Researcher: The target is an LSM domain protein from Bacillales: MGLWKYVQKRVQIVFNDGTVLEGFVHDYIDQEDTDFDYDEIIFTPDGGNMIAVGEDEIKQIHSI

The starting binder is a nanobody, numbered sequentially along its chain: QVQLVETGGGLVQAGGSLRLSCAASGRPISLYPMAWFRQAPGTEREFVALITTDGSTKYADSVKGRFVISRDNDKNMAYLQMNSLKSEDTAIYYCGAASYRSPDELLRADGYRYWGQGTQVTVSS

Modeller: All structures and outcomes here come from computation rather than measurement, and real binding may differ.

Researcher: The binder's S99, in CDR3, rests against the target's V53. What happens to binding in the S99Y variant?

Modeller: It is predicted to go down, so the starting design remains the reference for comparison. The tyrosine hydrogen-bonds to the target's E40 and packs against E40, A52 and G54, but the binder's Y100 loses contact with V53. The ring may be too bulky here.

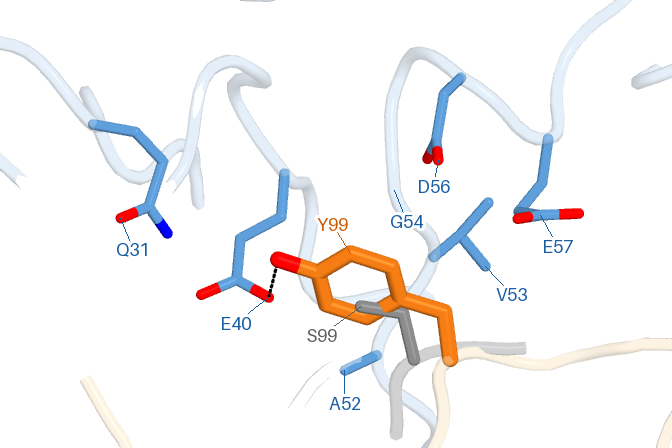
S99Y near the target's E40, A52, V53 and G54, with the old side chain gray, the new one orange and target residues blue. Dashes in these pictures mark polar contacts in a single prediction; some don't hold up in repeat predictions, and the text doesn't count them.

Researcher: The binder's R27 meets the target's I29 and E40, its D54 grazes N49, and its R113 meets Y38 and D56. Do R27I, D54H and R113Y together make it less effective?

Modeller: Yes, much less in the prediction, with no reliable placement on the target. Both arginines formed salt bridges, so losing their charge may matter, but no single replacement can be blamed.

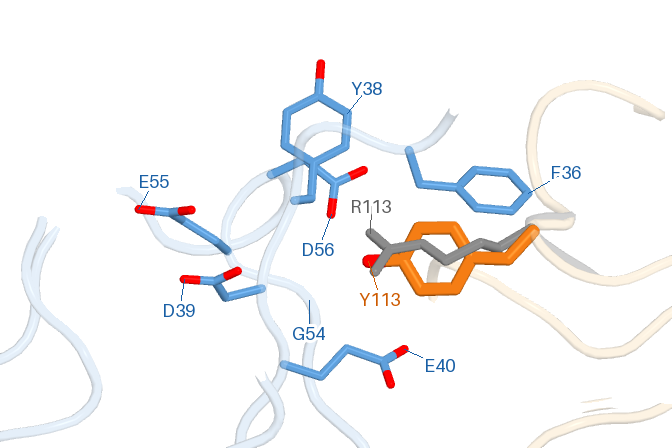
R113Y laid onto the reference pose, near the target's Y38, E40 and D56.

Researcher: In CDR1, L31 packs against the target's I42, M50 and I51 and forms a backbone hydrogen bond with A52. In CDR3, S102 touches the target's D17 and E105 lies near its E57. Would binding be better or worse after L31P, S102A and E105R?

Modeller: Better, the model predicts, and this becomes the reference. P31 keeps the leucine's contacts and adds packing on A52, A102 only brushes D17, and R105 forms a salt bridge with E57. The binder's R27 loses its bridge to E40, and its T53 loosens from I51. Turning repulsion into attraction at 105 plausibly helps, as might proline's rigidity, though neither is isolated.

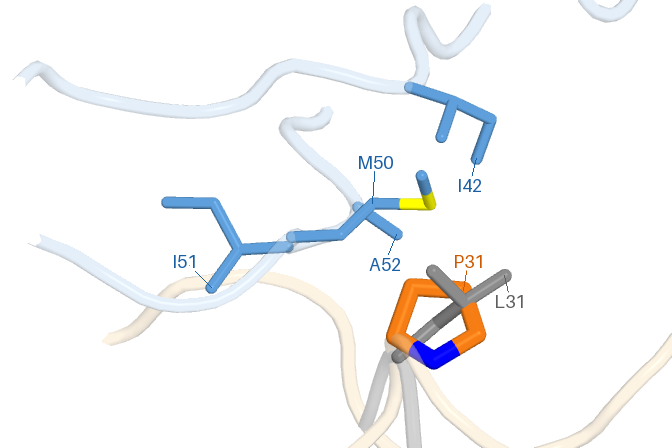
L31P beside the target's I42, M50, I51 and A52.

Researcher: The binder's R113 now bridges to the target's E40, packs against Y38 and hydrogen-bonds to its backbone. How does R113L fare against the reference?

Modeller: About equally in the prediction, so the arginine stays. Leucine gives up those contacts and settles against the target's F36. Hydrophobic packing may compensate, which suggests this salt bridge is dispensable.

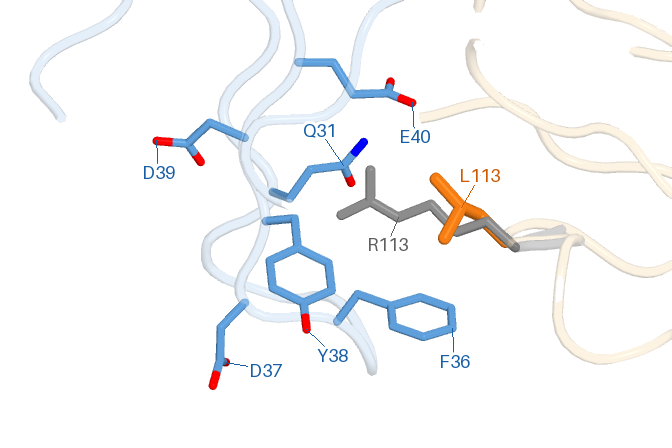
R113L near the target's F36, Y38 and E40.

Researcher: The binder's S99 lies against the target's A52 and V53, while R113 and Y114 both bond to its E40. Should S99I with R113G and Y114N be considered a gain-of-binding variant?

Modeller: No, predicted binding falls sharply, and the model cannot settle on a pose. Removing two partners of E40 at once may be too much, although the isoleucine could also contribute.

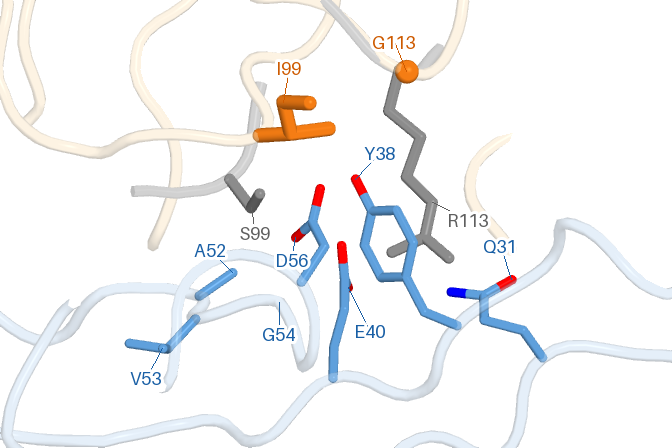
S99I and R113G laid onto the reference pose, near the target's Y38, E40, A52 and V53.

Researcher: The binder's Y100 packs against the target's F15, I51 and V53 and pairs with the backbone of A52. R101 bridges to the target's D56 and E57, and R105 to E57. What happens with Y100R, R101Y and R105G?

Modeller: Binding is expected to drop. R100 makes only glancing contacts, G105 has no stable ones, and Y101 lies against the target's F15, T19, L21 and I51. The loop gains other hydrogen bonds, but these apparently cannot make up for the lost salt bridges and A52 pairing.

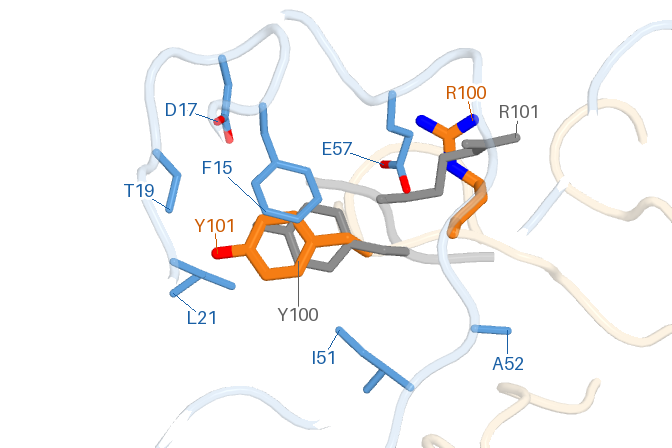
R101Y and Y100R near the target's F15, T19, L21, I51 and E57.

Researcher: The binder's P31 sits on the target's I42 and M50 to A52, its T53 skims N49 to I51, and its Y114 hydrogen-bonds to E40. Do P31A, T53K and Y114F weaken binding?

Modeller: Yes, greatly according to the model, which finds no dependable pose. Alanine offers less packing surface, phenylalanine lacks the hydroxyl that reaches E40, and lysine adds length and charge. Any of these could be responsible.

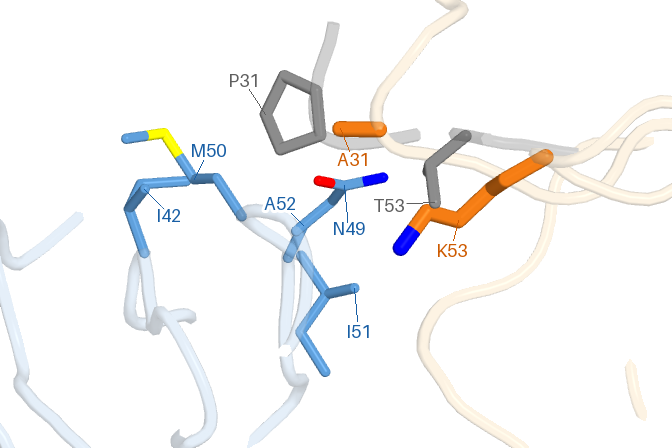
P31A and T53K near the target's I42, N49, M50, I51 and A52.

Researcher: The binder's Y32 hydrogen-bonds to the target's E40 and packs against A52. Its D54 grazes N49, and its R113 holds Y38 and E40. Is binding better or worse after Y32L, D54E and R113F?

Modeller: Far worse in the prediction, with the binder's position left uncertain. Since 113 tolerates leucine, I suspect the lost tyrosine, but the three effects cannot be separated.

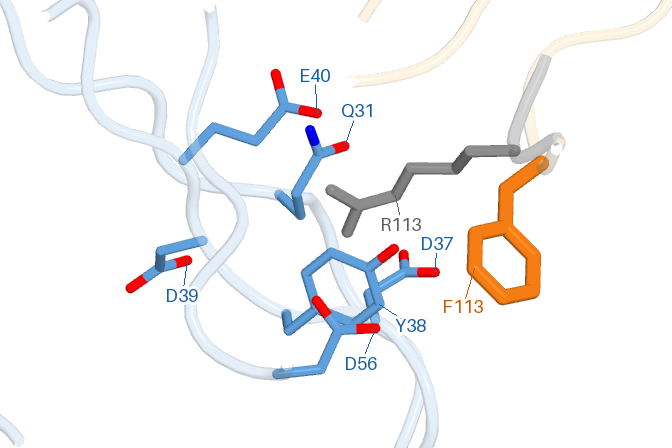
R113F laid onto the reference pose, near the target's Y38, E40 and D56.

Researcher: The binder's S30 brushes the target's M50, Y100 covers F15, I51 and V53, and Y114 bonds to E40. How does the variant with S30N, Y100L and Y114E compare?

Modeller: It is predicted to fare much worse, and no convincing complex emerges. Glutamate at 114 would put a negative charge where a hydrogen-bond donor faced E40. That is a plausible cause, though the other replacements may share it.

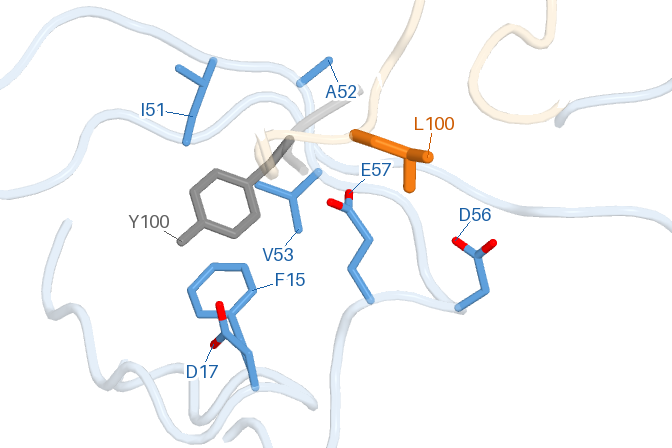
Y100L near the target's F15, I51, A52 and V53.

Researcher: The binder's S56 and P103 have no lasting target contacts, unlike Y100 on the hydrophobic patch around F15. Do S56T, Y100R and P103L amount to a gain of binding?

Modeller: No, predicted binding is about unchanged, and the reference stands. T56 and L103 remain uninvolved. R100 keeps the contact with the target's F15 and the backbone bond to A52, and adds a salt bridge to D17, perhaps offsetting lost packing.

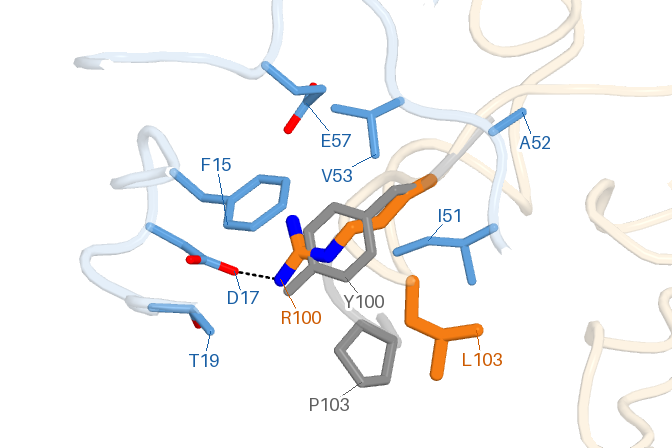
Y100R and P103L, with the target's F15, D17, I51 and A52.

Researcher: And what happens with Y100R alone, replacing the ring that touches the target's F15, I51 and V53?

Modeller: Binding likely stays put, so the tyrosine is kept. Arginine again meets F15, D17 and the A52 backbone, and also hydrogen-bonds to T19. This site seems to accept either an aromatic ring or a long side chain that reaches its polar rim.

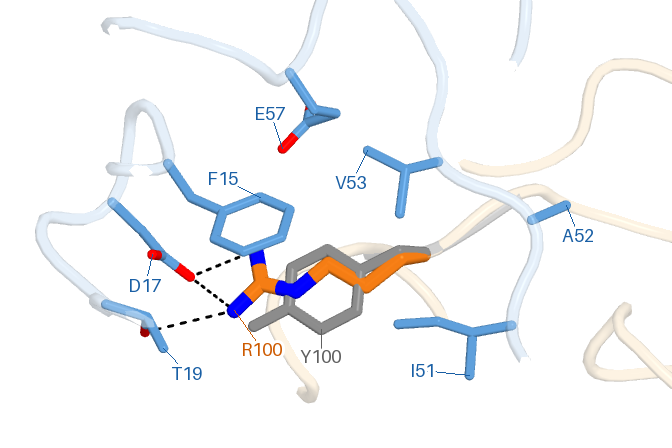
Y100R near the target's F15, D17, T19 and A52.

Researcher: The binder's S30 is just within reach of the target's M50, and both Y32 and Y114 hydrogen-bond to its E40. Do S30G, Y32W and Y114W make the binder less effective?

Modeller: Yes, far less by the prediction, with no trustworthy pose. Tryptophan is aromatic too, but it is larger and holds its donor in a different place, so it may not reproduce either bond. Glycine could also loosen CDR1.

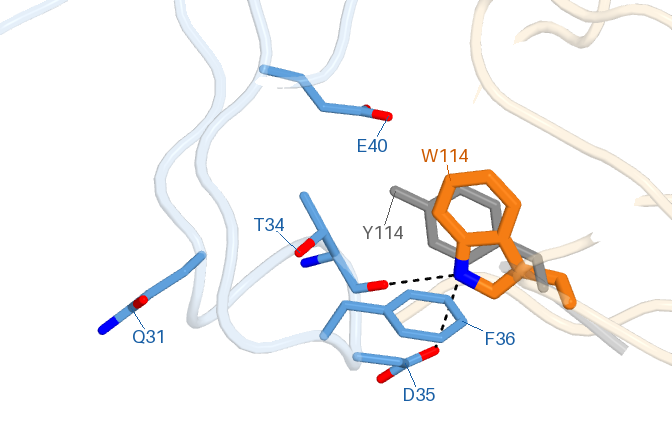
Y114W near the target's Q31, F36 and E40.

Researcher: The binder's R101 forms salt bridges with the target's D56 and E57, while P103 and R108 make no persistent contact. Would it bind better or worse after R101K, P103I and R108K?

Modeller: Better, as modelled, and all three carry forward in the new reference. The contacts don't explain it well. K101 only grazes E57, and I103 and K108 stay clear of the target. Y100 gains the target's L21 but loses V53, and S99 loosens from A52 and V53. Removing the proline might let CDR3 settle differently.

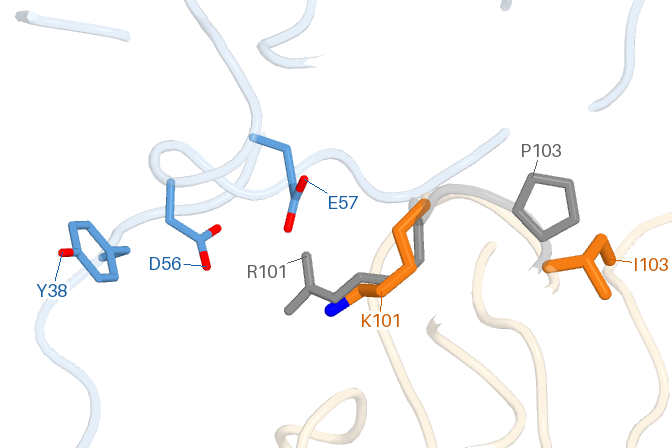
R101K and P103I, with the target's Y38, D56 and E57.

Researcher: The binder's S99 now only skims the target's E40, A52, V53, G54 and E57. How does S99T fare against this reference?

Modeller: It is predicted to fare better and becomes the reference. Threonine packs against E40, A52, V53 and G54. Its extra methyl group probably fills a small gap without the crowding that tyrosine may cause.

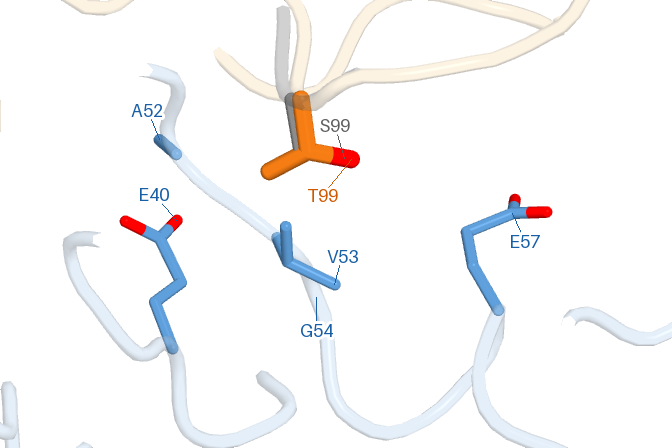
S99T beside the target's E40, A52, V53 and G54.

Researcher: Alongside that threonine, the binder's Y100 packs against the target's F15, L21 and I51, and K101 now bridges to E57. Is T99S with Y100R and K101Y a gain-of-binding variant?

Modeller: No, a large loss is predicted. S99 packs only against A52, R100 keeps just its backbone bond, and Y101 makes a backbone hydrogen bond to E57. The binder's R105 also loses its bridge to E57, and R113 its packing on E40. Packing and charge pairing both thin out, which probably explains the drop.

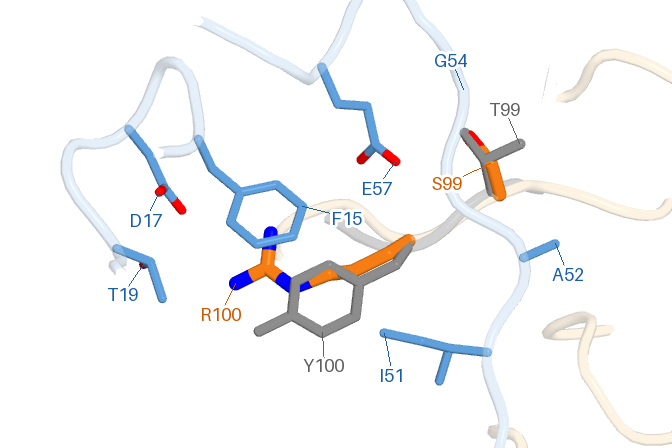
Y100R and T99S near the target's F15, I51, A52 and G54.

Researcher: The binder's T52, in CDR2, has no regular target contact. What happens if T52R joins Y100R and K101Y, which replace the partners of the target's F15 and E57?

Modeller: Predicted binding goes down steeply. R52 finds no stable partner, R100 engages the target's F15, D17, T19, I51 and A52, and Y101 touches D56 and E57. Yet neither 101 nor 105 bridges to E57. Every variant so far with tyrosine at 101 shares that loss, suggesting positive charge matters here, though the replacement never appears alone.

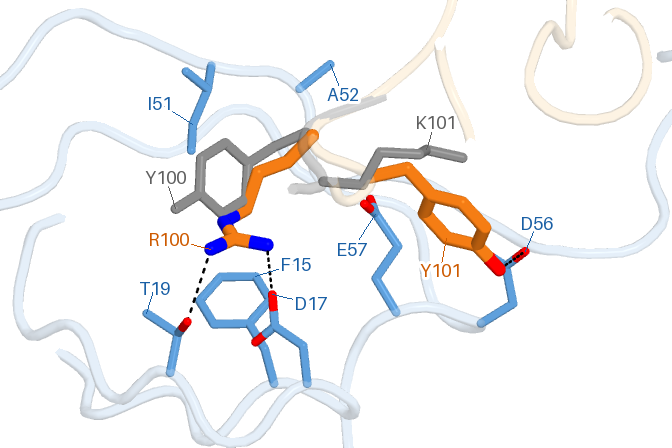
Y100R and K101Y near the target's F15, D17, D56 and E57.

Researcher: The binder's T99 fits against the target's E40 and A52 to G54. Does T99Y render it less effective?

Modeller: Yes, the model expects a large loss. Tyrosine hydrogen-bonds to E40 but no longer packs on A52 or V53. The binder's Y32 gains packing on E40, while R113 loses its hold on E40 and the Y38 backbone. Again the ring seems to disturb its neighbours more than its new bond repays.

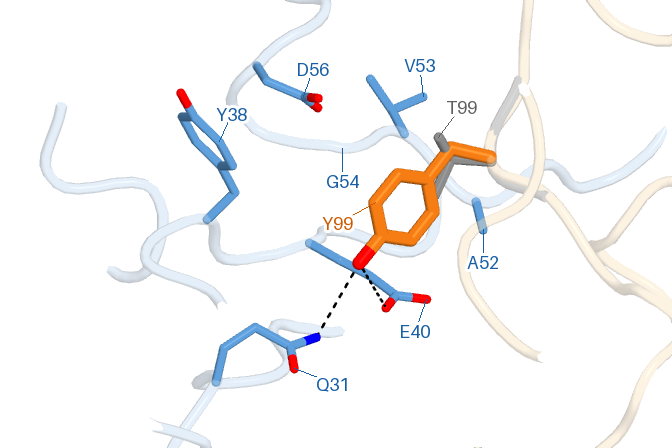
T99Y near the target's Y38, E40, A52 and G54.

Researcher: The binder's Y32 and T99 both touch the target's E40 and A52, while A102 has no consistent contact. Is binding better or worse after Y32N, T99Y and A102V?

Modeller: Much worse, the prediction suggests, with no well-defined pose. T99Y is already unfavorable alone, and asparagine at 32 may be too short to replace the tyrosine's bond to E40.

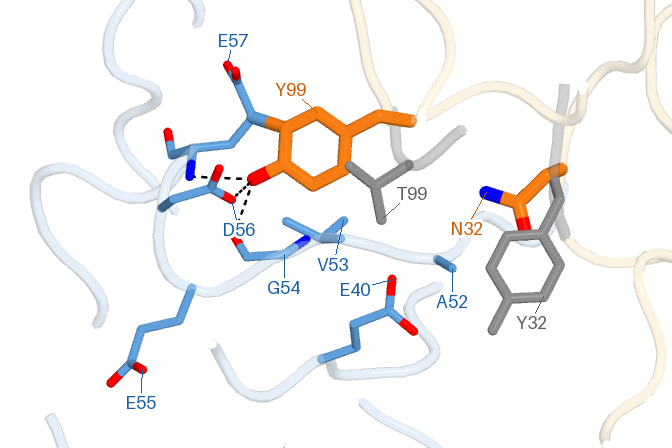
T99Y and Y32N near the target's E40, A52 and G54.

Researcher: How does Y32I fare alone, replacing the tyrosine that bonds to the target's E40 and rests on A52?

Modeller: Far worse in the prediction, and the binder can no longer be placed reliably. This isolates position 32. Isoleucine has neither ring nor hydroxyl, and since every variant replacing Y32 loses its pose, the tyrosine's shape and hydrogen bond probably both matter.

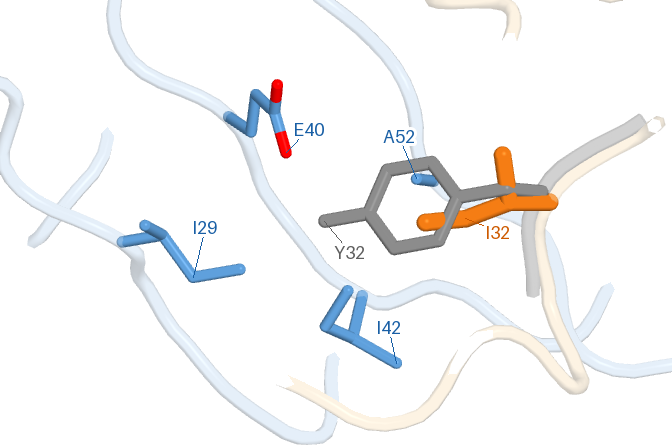
Y32I laid onto the reference pose, near the target's I29, E40, I42 and A52.

Researcher: Which design comes out best overall?

Modeller: The one carrying L31P, S99T, R101K, S102A, P103I, E105R and R108K. It has a confidently modelled interface and is predicted to bind far better than the start: QVQLVETGGGLVQAGGSLRLSCAASGRPISPYPMAWFRQAPGTEREFVALITTDGSTKYADSVKGRFVISRDNDKNMAYLQMNSLKSEDTAIYYCGAATYKAIDRLLKADGYRYWGQGTQVTVSS

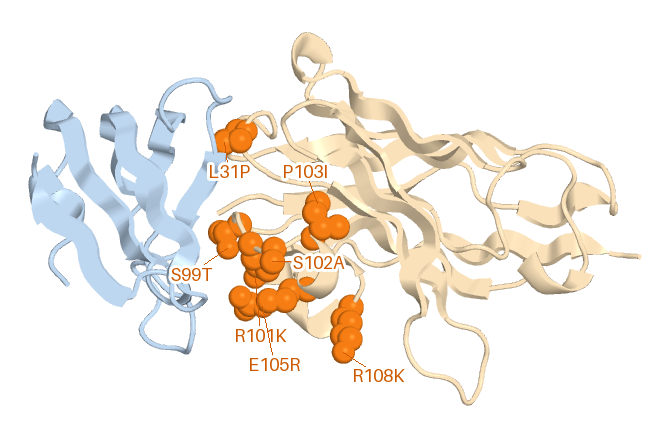
The final complex, with the target pale blue, the binder pale orange and side chains that differ from the start as orange spheres.

Researcher: What does this target want from a binder?

Modeller: The predictions favor CDR1 and CDR3 gripping the target's strand around A52, with backbone hydrogen bonds from binder positions 31 and 100. Proline at 31 suits the hydrophobic surface of the target's I42, M50 and I51. Position 100 takes tyrosine against F15, L21 and I51, although arginine reaching D17 does about as well in an earlier reference. Position 99 favors a small, snug threonine.

The target's acidic residues call for hydrogen-bond donors and positive charge. The predictions favor tyrosines at binder positions 32 and 114 facing E40, with the firmer evidence for 32, and basic side chains at 101 and 105 facing E57. Arginine at 113 pairs with E40 and D56, but leucine is tolerated there. What to avoid, on these predictions, is a bulky ring at 99, replacing either tyrosine that bonds to E40, and combinations that remove the salt bridges to E57.